User: The target is an HTH cro/C1-type domain-containing protein from Bacillaceae.

Target sequence: MHALDYFFSLWKLKNKDVAEYLGIPAPQINDWKKGRRPIPKHHLEKLCELFNIPKEKSYLLQKESLTKIDRLEIEIILYKAKLKNFVEGDDEQINKAIRMNFEAYIAACERNIEALKVLKQLEDELFGCSHVPQLFYKNLEKVKCLIEEIKNGM

Starting nanobody sequence: QVQLQESGGGLVQAGGSLRLSCAASGSIEDALVSGWYRQAPGKQRELVAAILNNGQKFYANSVKGRFTISRDNAANTVYLQMNSLKPEDTAVYYCNVLTEGIGFRLEEYWGQGTQVTVSS

Backbone model:
Amino acid sequence: MHALDYFFSLWKLKNKDVAEYLGIPAPQINDWKKGRRPIPKHHLEKLCELFNIPKEKSYLLQKESLTKIDRLEIEIILYKAKLKNFVEGDDEQINKAIRMNFEAYIAACERNIEALKVLKQLEDELFGCSHVPQLFYKNLEKVKCLIEEIKNGM
Amino acid sequence: QVQLQESGGGLVQAGGSLRLSCAASGSIEDALVSGWYRQAPGKQRELVAAILNNGQKFYANSVKGRFTISRDNAANTVYLQMNSLKPEDTAVYYCNVLTEGIGFRLEEYWGQGTQVTVSS
Repeated sequence: MHALDYFFSLWKLKNKDVAEYLGIPAPQINDWKKGRRPIPKHHLEKLCELFNIPKEKSYLLQKESLTKIDRLEIEIILYKAKLKNFVEGDDEQINKAIRMNFEAYIAACERNIEALKVLKQLEDELFGCSHVPQLFYKNLEKVKCLIEEIKNGM
Repeated sequence: QVQLQESGGGLVQAGGSLRLSCAASGSIEDALVSGWYRQAPGKQRELVAAILNNGQKFYANSVKGRFTISRDNAANTVYLQMNSLKPEDTAVYYCNVLTEGIGFRLEEYWGQGTQVTVSS
């Protein structure tokens, strides 16, 4: 699944909506989604404006497949856009609850990203010694012990 | 566009119960907030109860413990169960739905209202 499919799904946009925004024929968007050609820079800039994507994260739009971390980062971008464009309704308590719920979701995404990065480091360390069986199994036992400690609530 | 139609209002004696229904013409599954407001003669419209898409519920202090809000996404309907009704609950009750439109701006929809009258 191309990143554009995920962005469009989350923003509830169709190819035609985005094609109209960019001023291009809708079939051109399918070429990008299928990976037949990259998104041109000037269209990338417009898409970043549309999706509220920070400049340093524009690379997300070009990805032909998404990692778990990529999906969480896109969801953070989504909820930041919701907060930026939020127009308050009549009830202050409800407005506050909505903002707190969006912020809590962002925080949860950030915690999950941090955990996934730590797990990736553990994976790299463990399999980095897989060619030395005695060391690999020694380290694997450490990981098993840690898992048991977590299960027991420490 | 979402159209909202309230039903279930009427005349009831104090201590009685009514169940209000708000049927939506389209899906309300992704509505950010669904709720009920009421307006008595000569007073401002006030929030009675609301339910957010995550299930969080809010009630006016005057109705806590007596009223229960719920939502049935499959039926596109929001309910207000009103128990232990008092004469001061007499008002027109309005269904309200807040959705996210283009650019995540809130779009607000209101029903026509249903009269609730509580006699002594």

All structures and binding effects here are computed estimates, with no experimental test behind them.

How would you characterise the impact of the binder replacement E100F on the bound state?

Reply: The bound state is predicted to be greatly destabilised. E100, in CDR3, forms a salt bridge with target K82. Phenylalanine cannot keep that charge pairing, but this design yields no reliable binding arrangement, so the cause is uncertain.

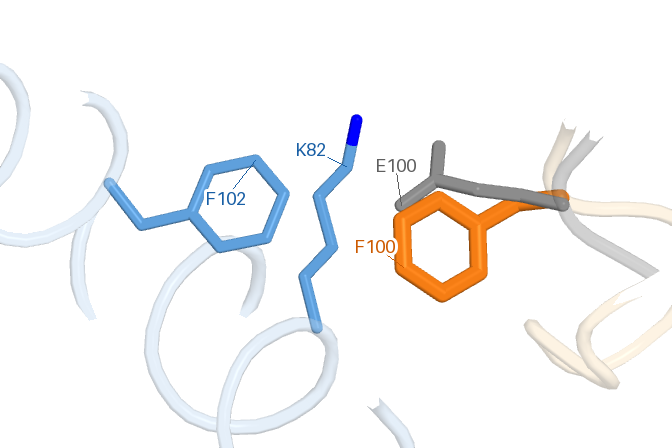
E100F beside target K82 and F102, with the old side chain gray, the new one orange and target residues blue. Dashes in these pictures mark polar contacts in a single prediction; the text goes by what most predictions agree on, which may be fewer bonds.

User: Is N54D likely to make the binder stickier?

Reply: No, it is predicted to be less sticky. N54, in CDR2, only grazes target N101. Aspartate packs against it and forms a hydrogen bond, but binder Q56 loses its own bond to N101, apparently a poor exchange.

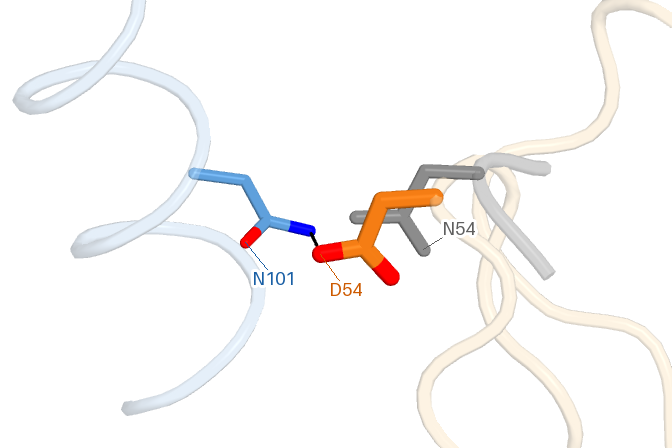
N54D beside target N101.

User: What's the verdict on R105L?

Reply: Unfavourable, with much weaker predicted binding. R105, in CDR3, rests against target V87. Leucine might seem suited to that nonpolar neighbour, but no dependable complex emerges to explain the loss.

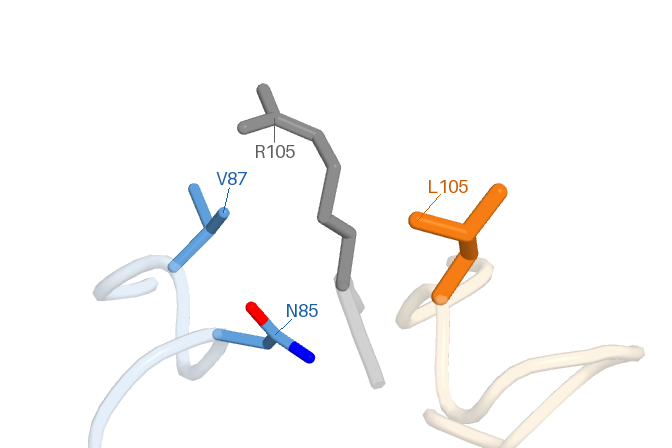
R105L with target N85 and V87.

User: Rank G103H against the baseline, still the starting nanobody: which binds more strongly?

Reply: Neither; they are predicted to be equivalent. The backbone of G103, in CDR3, hydrogen-bonds to target N85, which histidine merely brushes. Binder A50 gains contact with target I94, possibly compensating.

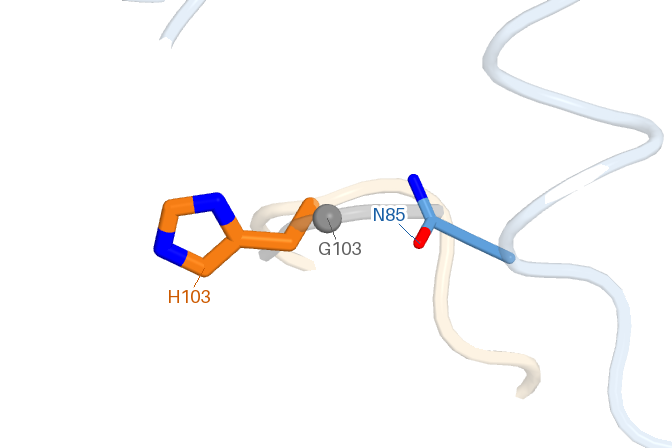
G103H beside target N85.

User: How does V33I affect the bound state?

Reply: The modelled complex is destabilised. V33, in CDR1, contacts I94 and I98 on a target helix, while isoleucine keeps only I94, suggesting that the larger side chain fits less well. At target N101, contacts from binder N53 and N54 replace the Q56 hydrogen bond.

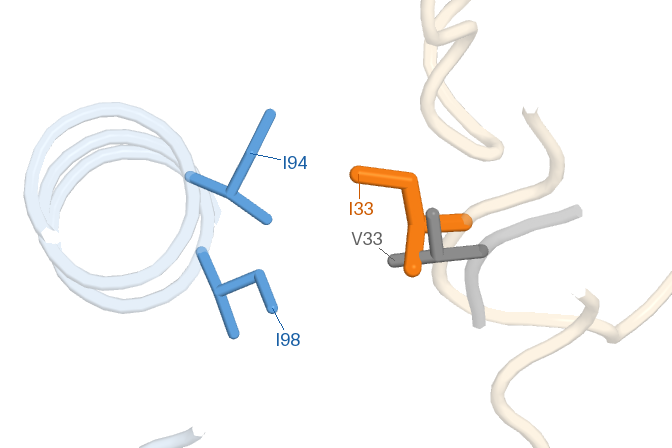
V33I with target I94 and I98.

User: Would E100K make the binder stickier?

Reply: No, it is expected to be far less sticky. Lysine puts a positive charge where glutamate pairs with target K82. Repulsion is plausible, though the binder cannot be placed reliably enough to tell.

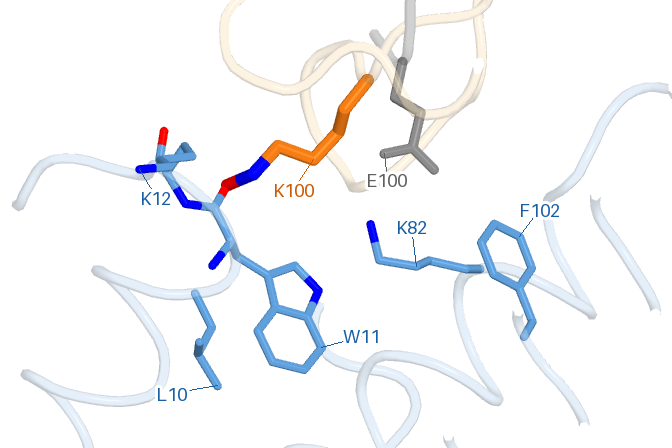
E100K with target L10, W11, K12, K82 and F102.

User: What's the verdict on G103R?

Reply: Neutral, with predicted binding about unchanged. Arginine gives up the backbone hydrogen bond to target N85 and only skims target Y21, L50 and N85. That bond appears dispensable.

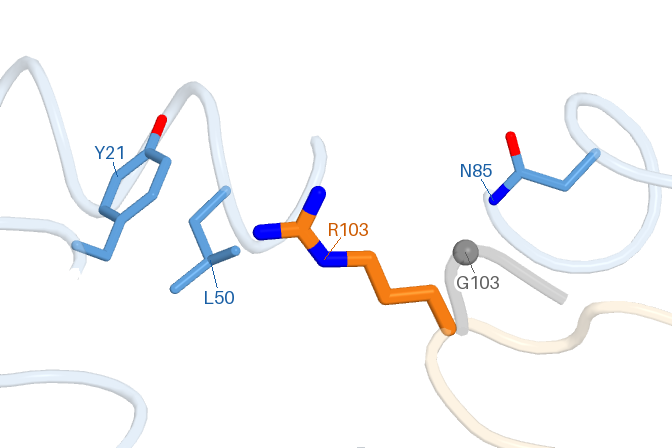
G103R with target Y21, L50 and N85.

User: Which binds more strongly, L106I or the baseline?

Reply: Neither stands out in the predictions. Both isomers lie against target F86 from CDR3, and binder A50 picks up target I94. Either nonpolar shape seems adequate for that aromatic ring.

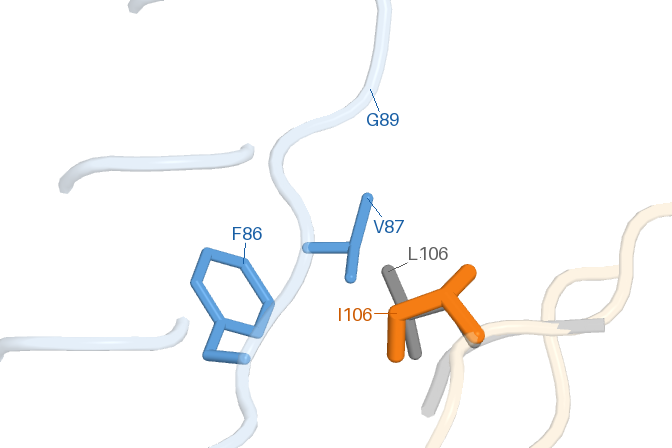
L106I with target F86, V87 and G89.

User: What does F104E do to the bound state?

Reply: Its computed stability is essentially unaltered. F104, in CDR3, sits against target W11, L78, A81 and K82. Glutamate loses the first two but packs against and hydrogen-bonds to target N85.

Binder Q56 and G103 lose their hydrogen bonds, while new ones link binder N53 to target N101 and binder E100 to target K12 and Y79. These polar gains may offset the lost nonpolar contact.

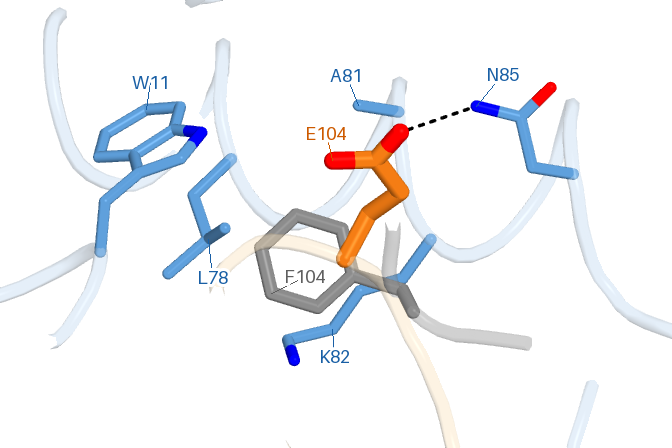
F104E with target W11, L78, A81, K82 and N85.

User: Is F104G likely to make the binder stickier?

Reply: No, the prediction is less sticky. Glycine removes the ring, leaving only faint contact with target W11 and K82. Hydrogen bonds rearrange, with binder G103 switching from target N85 to the W11 backbone, but this apparently cannot replace the side chain's packing.

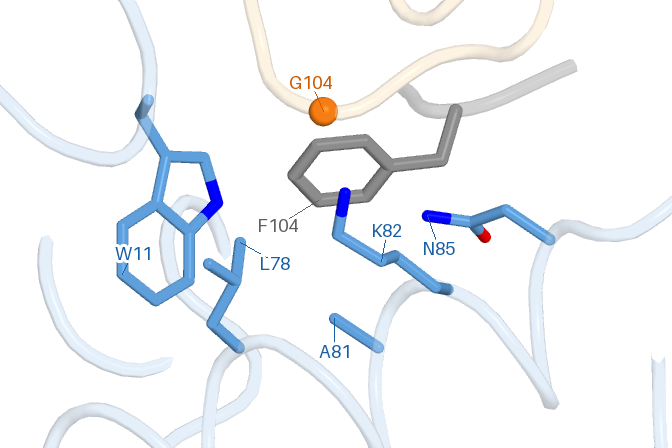
F104G with target W11, L78, A81, K82 and N85.

User: What's the verdict on N54Y?

Reply: Unfavourable, with weaker modelled binding. Tyrosine reaches further than asparagine, hydrogen-bonding to target Y79 and leaning on target N101 and Y105. Binder G103 loses its bond to target N85, but other designs tolerate that, so the contacts leave this decline unexplained.

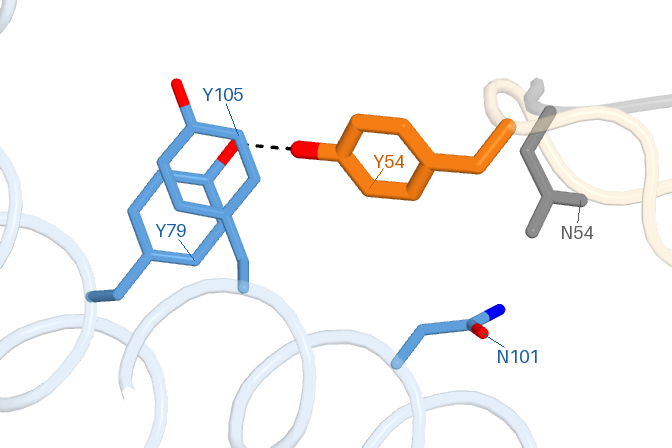
N54Y with target Y79, N101 and Y105.

User: How does E100D rank against the baseline?

Reply: The baseline is predicted to bind far more strongly. Aspartate keeps the charge but is one carbon shorter, and no trustworthy complex results. Negative charge alone seems insufficient beside target K82, and reach may matter.

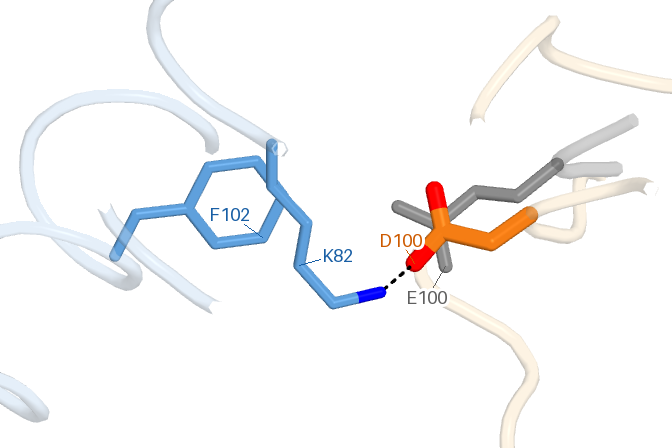
E100D with target K82 and F102.

User: How would you characterise the impact of F104L?

Reply: The bound state is predicted to be greatly stabilised, and this design becomes the baseline. Leucine keeps target W11 and L78 while giving up the ring's contacts with A81 and K82.

Binder G103 trades its bond to target N85 for a backbone-to-backbone hydrogen bond with target W11. Binder E100 gains a backbone hydrogen bond to target K12, and binder L52 meets target I98. Binder L47 leaves target I94, and binder Q56 releases target N101.

A compact nonpolar side chain may let CDR3 settle better. F104G gains the same backbone bonds yet fares poorly, so leucine's packing probably matters too.

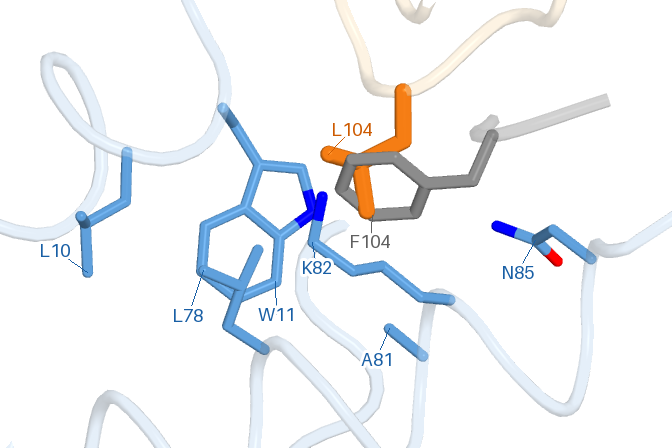
F104L with target L10, W11, L78, A81, K82 and N85.

User: Is A50L, added to this baseline, likely to make it stickier?

Reply: No, it is predicted to be much less sticky. A50, in CDR2, hardly reaches target I94, whereas leucine presses against it. Binder N53 and N54 gain contacts with target N101, but framework residue L47 loses target D91. The added bulk may shift the binder out of position.

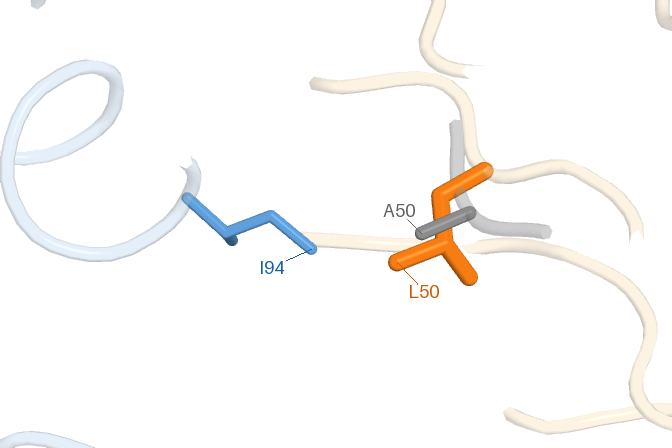
A50L beside target I94.

User: What's the verdict on G103A?

Reply: Neutral: expected binding is about the same. Alanine retains the backbone bond with target W11, and binder L104 gains contact with target K82. That bond does not appear to require glycine.

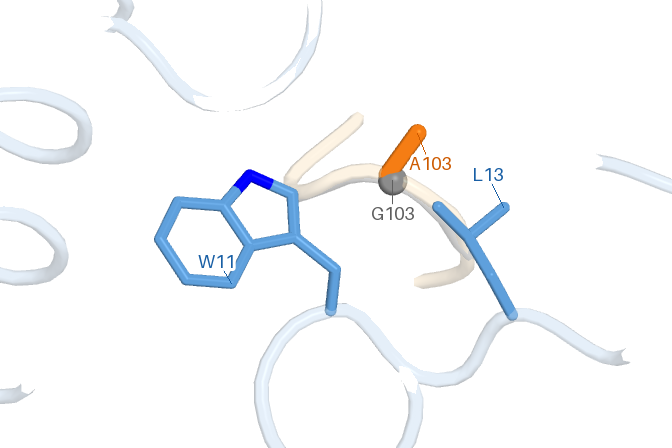
G103A with target W11 and L13.

User: Rank L104Y against the baseline: which binds more strongly?

Reply: The baseline, by a wide predicted margin. Tyrosine keeps target W11 and L78, adds L10, K12 and K82, and hydrogen-bonds to the L10 backbone. However, binder L52 loses target I98, and binder E100 loses its backbone bond to K12 and its packing against K82. The large ring seems to gain contacts at the expense of the surrounding fit.

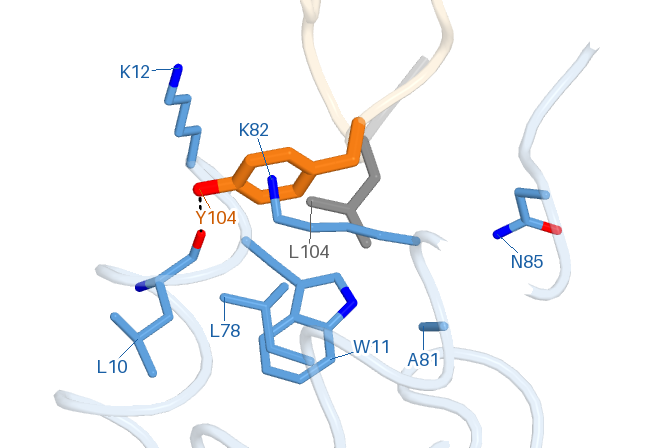
L104Y with target L10, W11, K12, L78 and K82.

User: How does G103L affect the bound state?

Reply: It is essentially unaltered in the predictions. The backbone bond with target W11 persists, leucine reaches target L13 and L50, and binder L104 meets target K82. The extra packing brings no evident benefit, so glycine stays.

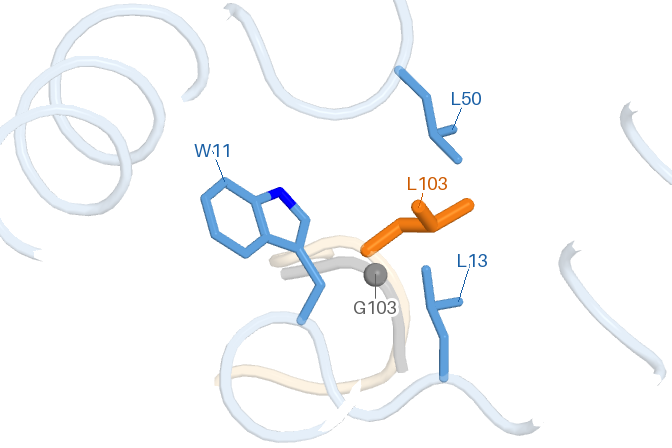
G103L with target W11, L13 and L50.

User: Is E100F likely to make the binder stickier with F104L in place?

Reply: Yes, it is predicted to be stickier, and it joins the baseline. Phenylalanine forfeits the salt bridge but keeps the packing against target K82 and the backbone bond to target K12, adding contacts with target N85 and F102. Binder L104 also gains contact with K82 and a backbone hydrogen bond to N85.

Packing against lysine's hydrocarbon stem and an aromatic neighbour plausibly outweighs the lost charge pair. The same replacement fares very badly in the starting nanobody, so its benefit appears to depend on F104L.

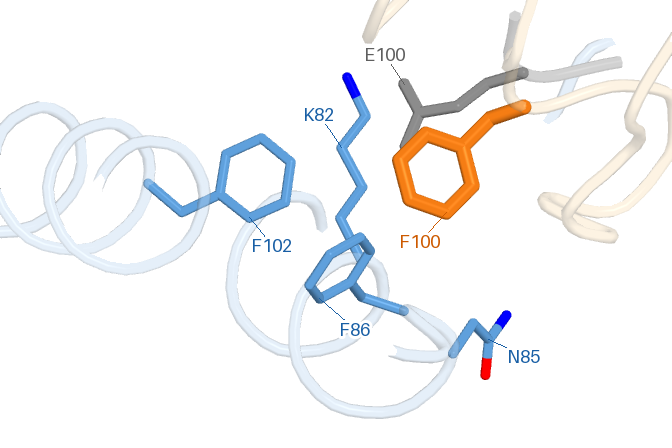
E100F with target K82, N85, F86 and F102.

User: Which design is best overall?

Reply: The one carrying F104L and E100F, which is predicted to bind far better than the start and has a confidently modelled interface.

Final sequence: QVQLQESGGGLVQAGGSLRLSCAASGSIEDALVSGWYRQAPGKQRELVAAILNNGQKFYANSVKGRFTISRDNAANTVYLQMNSLKPEDTAVYYCNVLTFGIGLRLEEYWGQGTQVTVSS

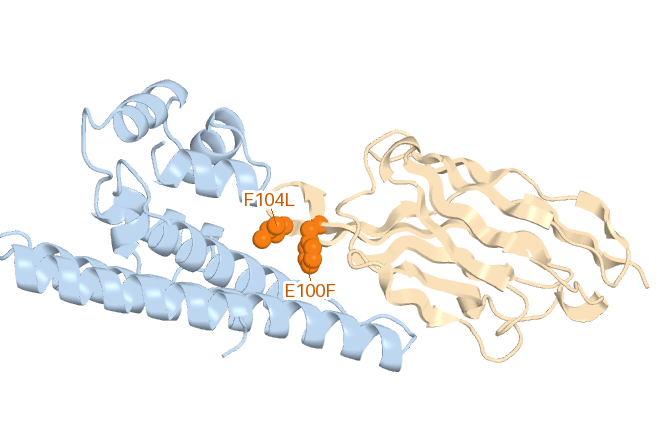
The final complex, with the target pale blue, the binder pale orange and the E100F and F104L side chains as orange spheres.

User: What does this target want from a binder?

Reply: The predictions favour nonpolar packing supported by CDR3 backbone hydrogen bonds to target W11, K12 and N85. They prefer leucine at binder 104, against target W11, L78, A81 and K82, and, once that is present, phenylalanine at 100, against target K82, N85 and F102. Binder 106 accepts leucine or isoleucine against target F86, while 103 tolerates varied side chains without gain.

Binder L32, V33, L52 and F58 supply nonpolar side chains along the target's Q93 to F102 stretch, with binder L47 against target D91 and binder N54 hydrogen-bonding to target N101.

On the binder, the predictions discourage glycine or tyrosine at 104 and leucine at 50. In the starting background, they also disfavour isoleucine at 33, aspartate or tyrosine at 54, leucine at 105, and lysine, aspartate or phenylalanine at 100. Overall, they favour side chains that fit together over those that simply add contacts.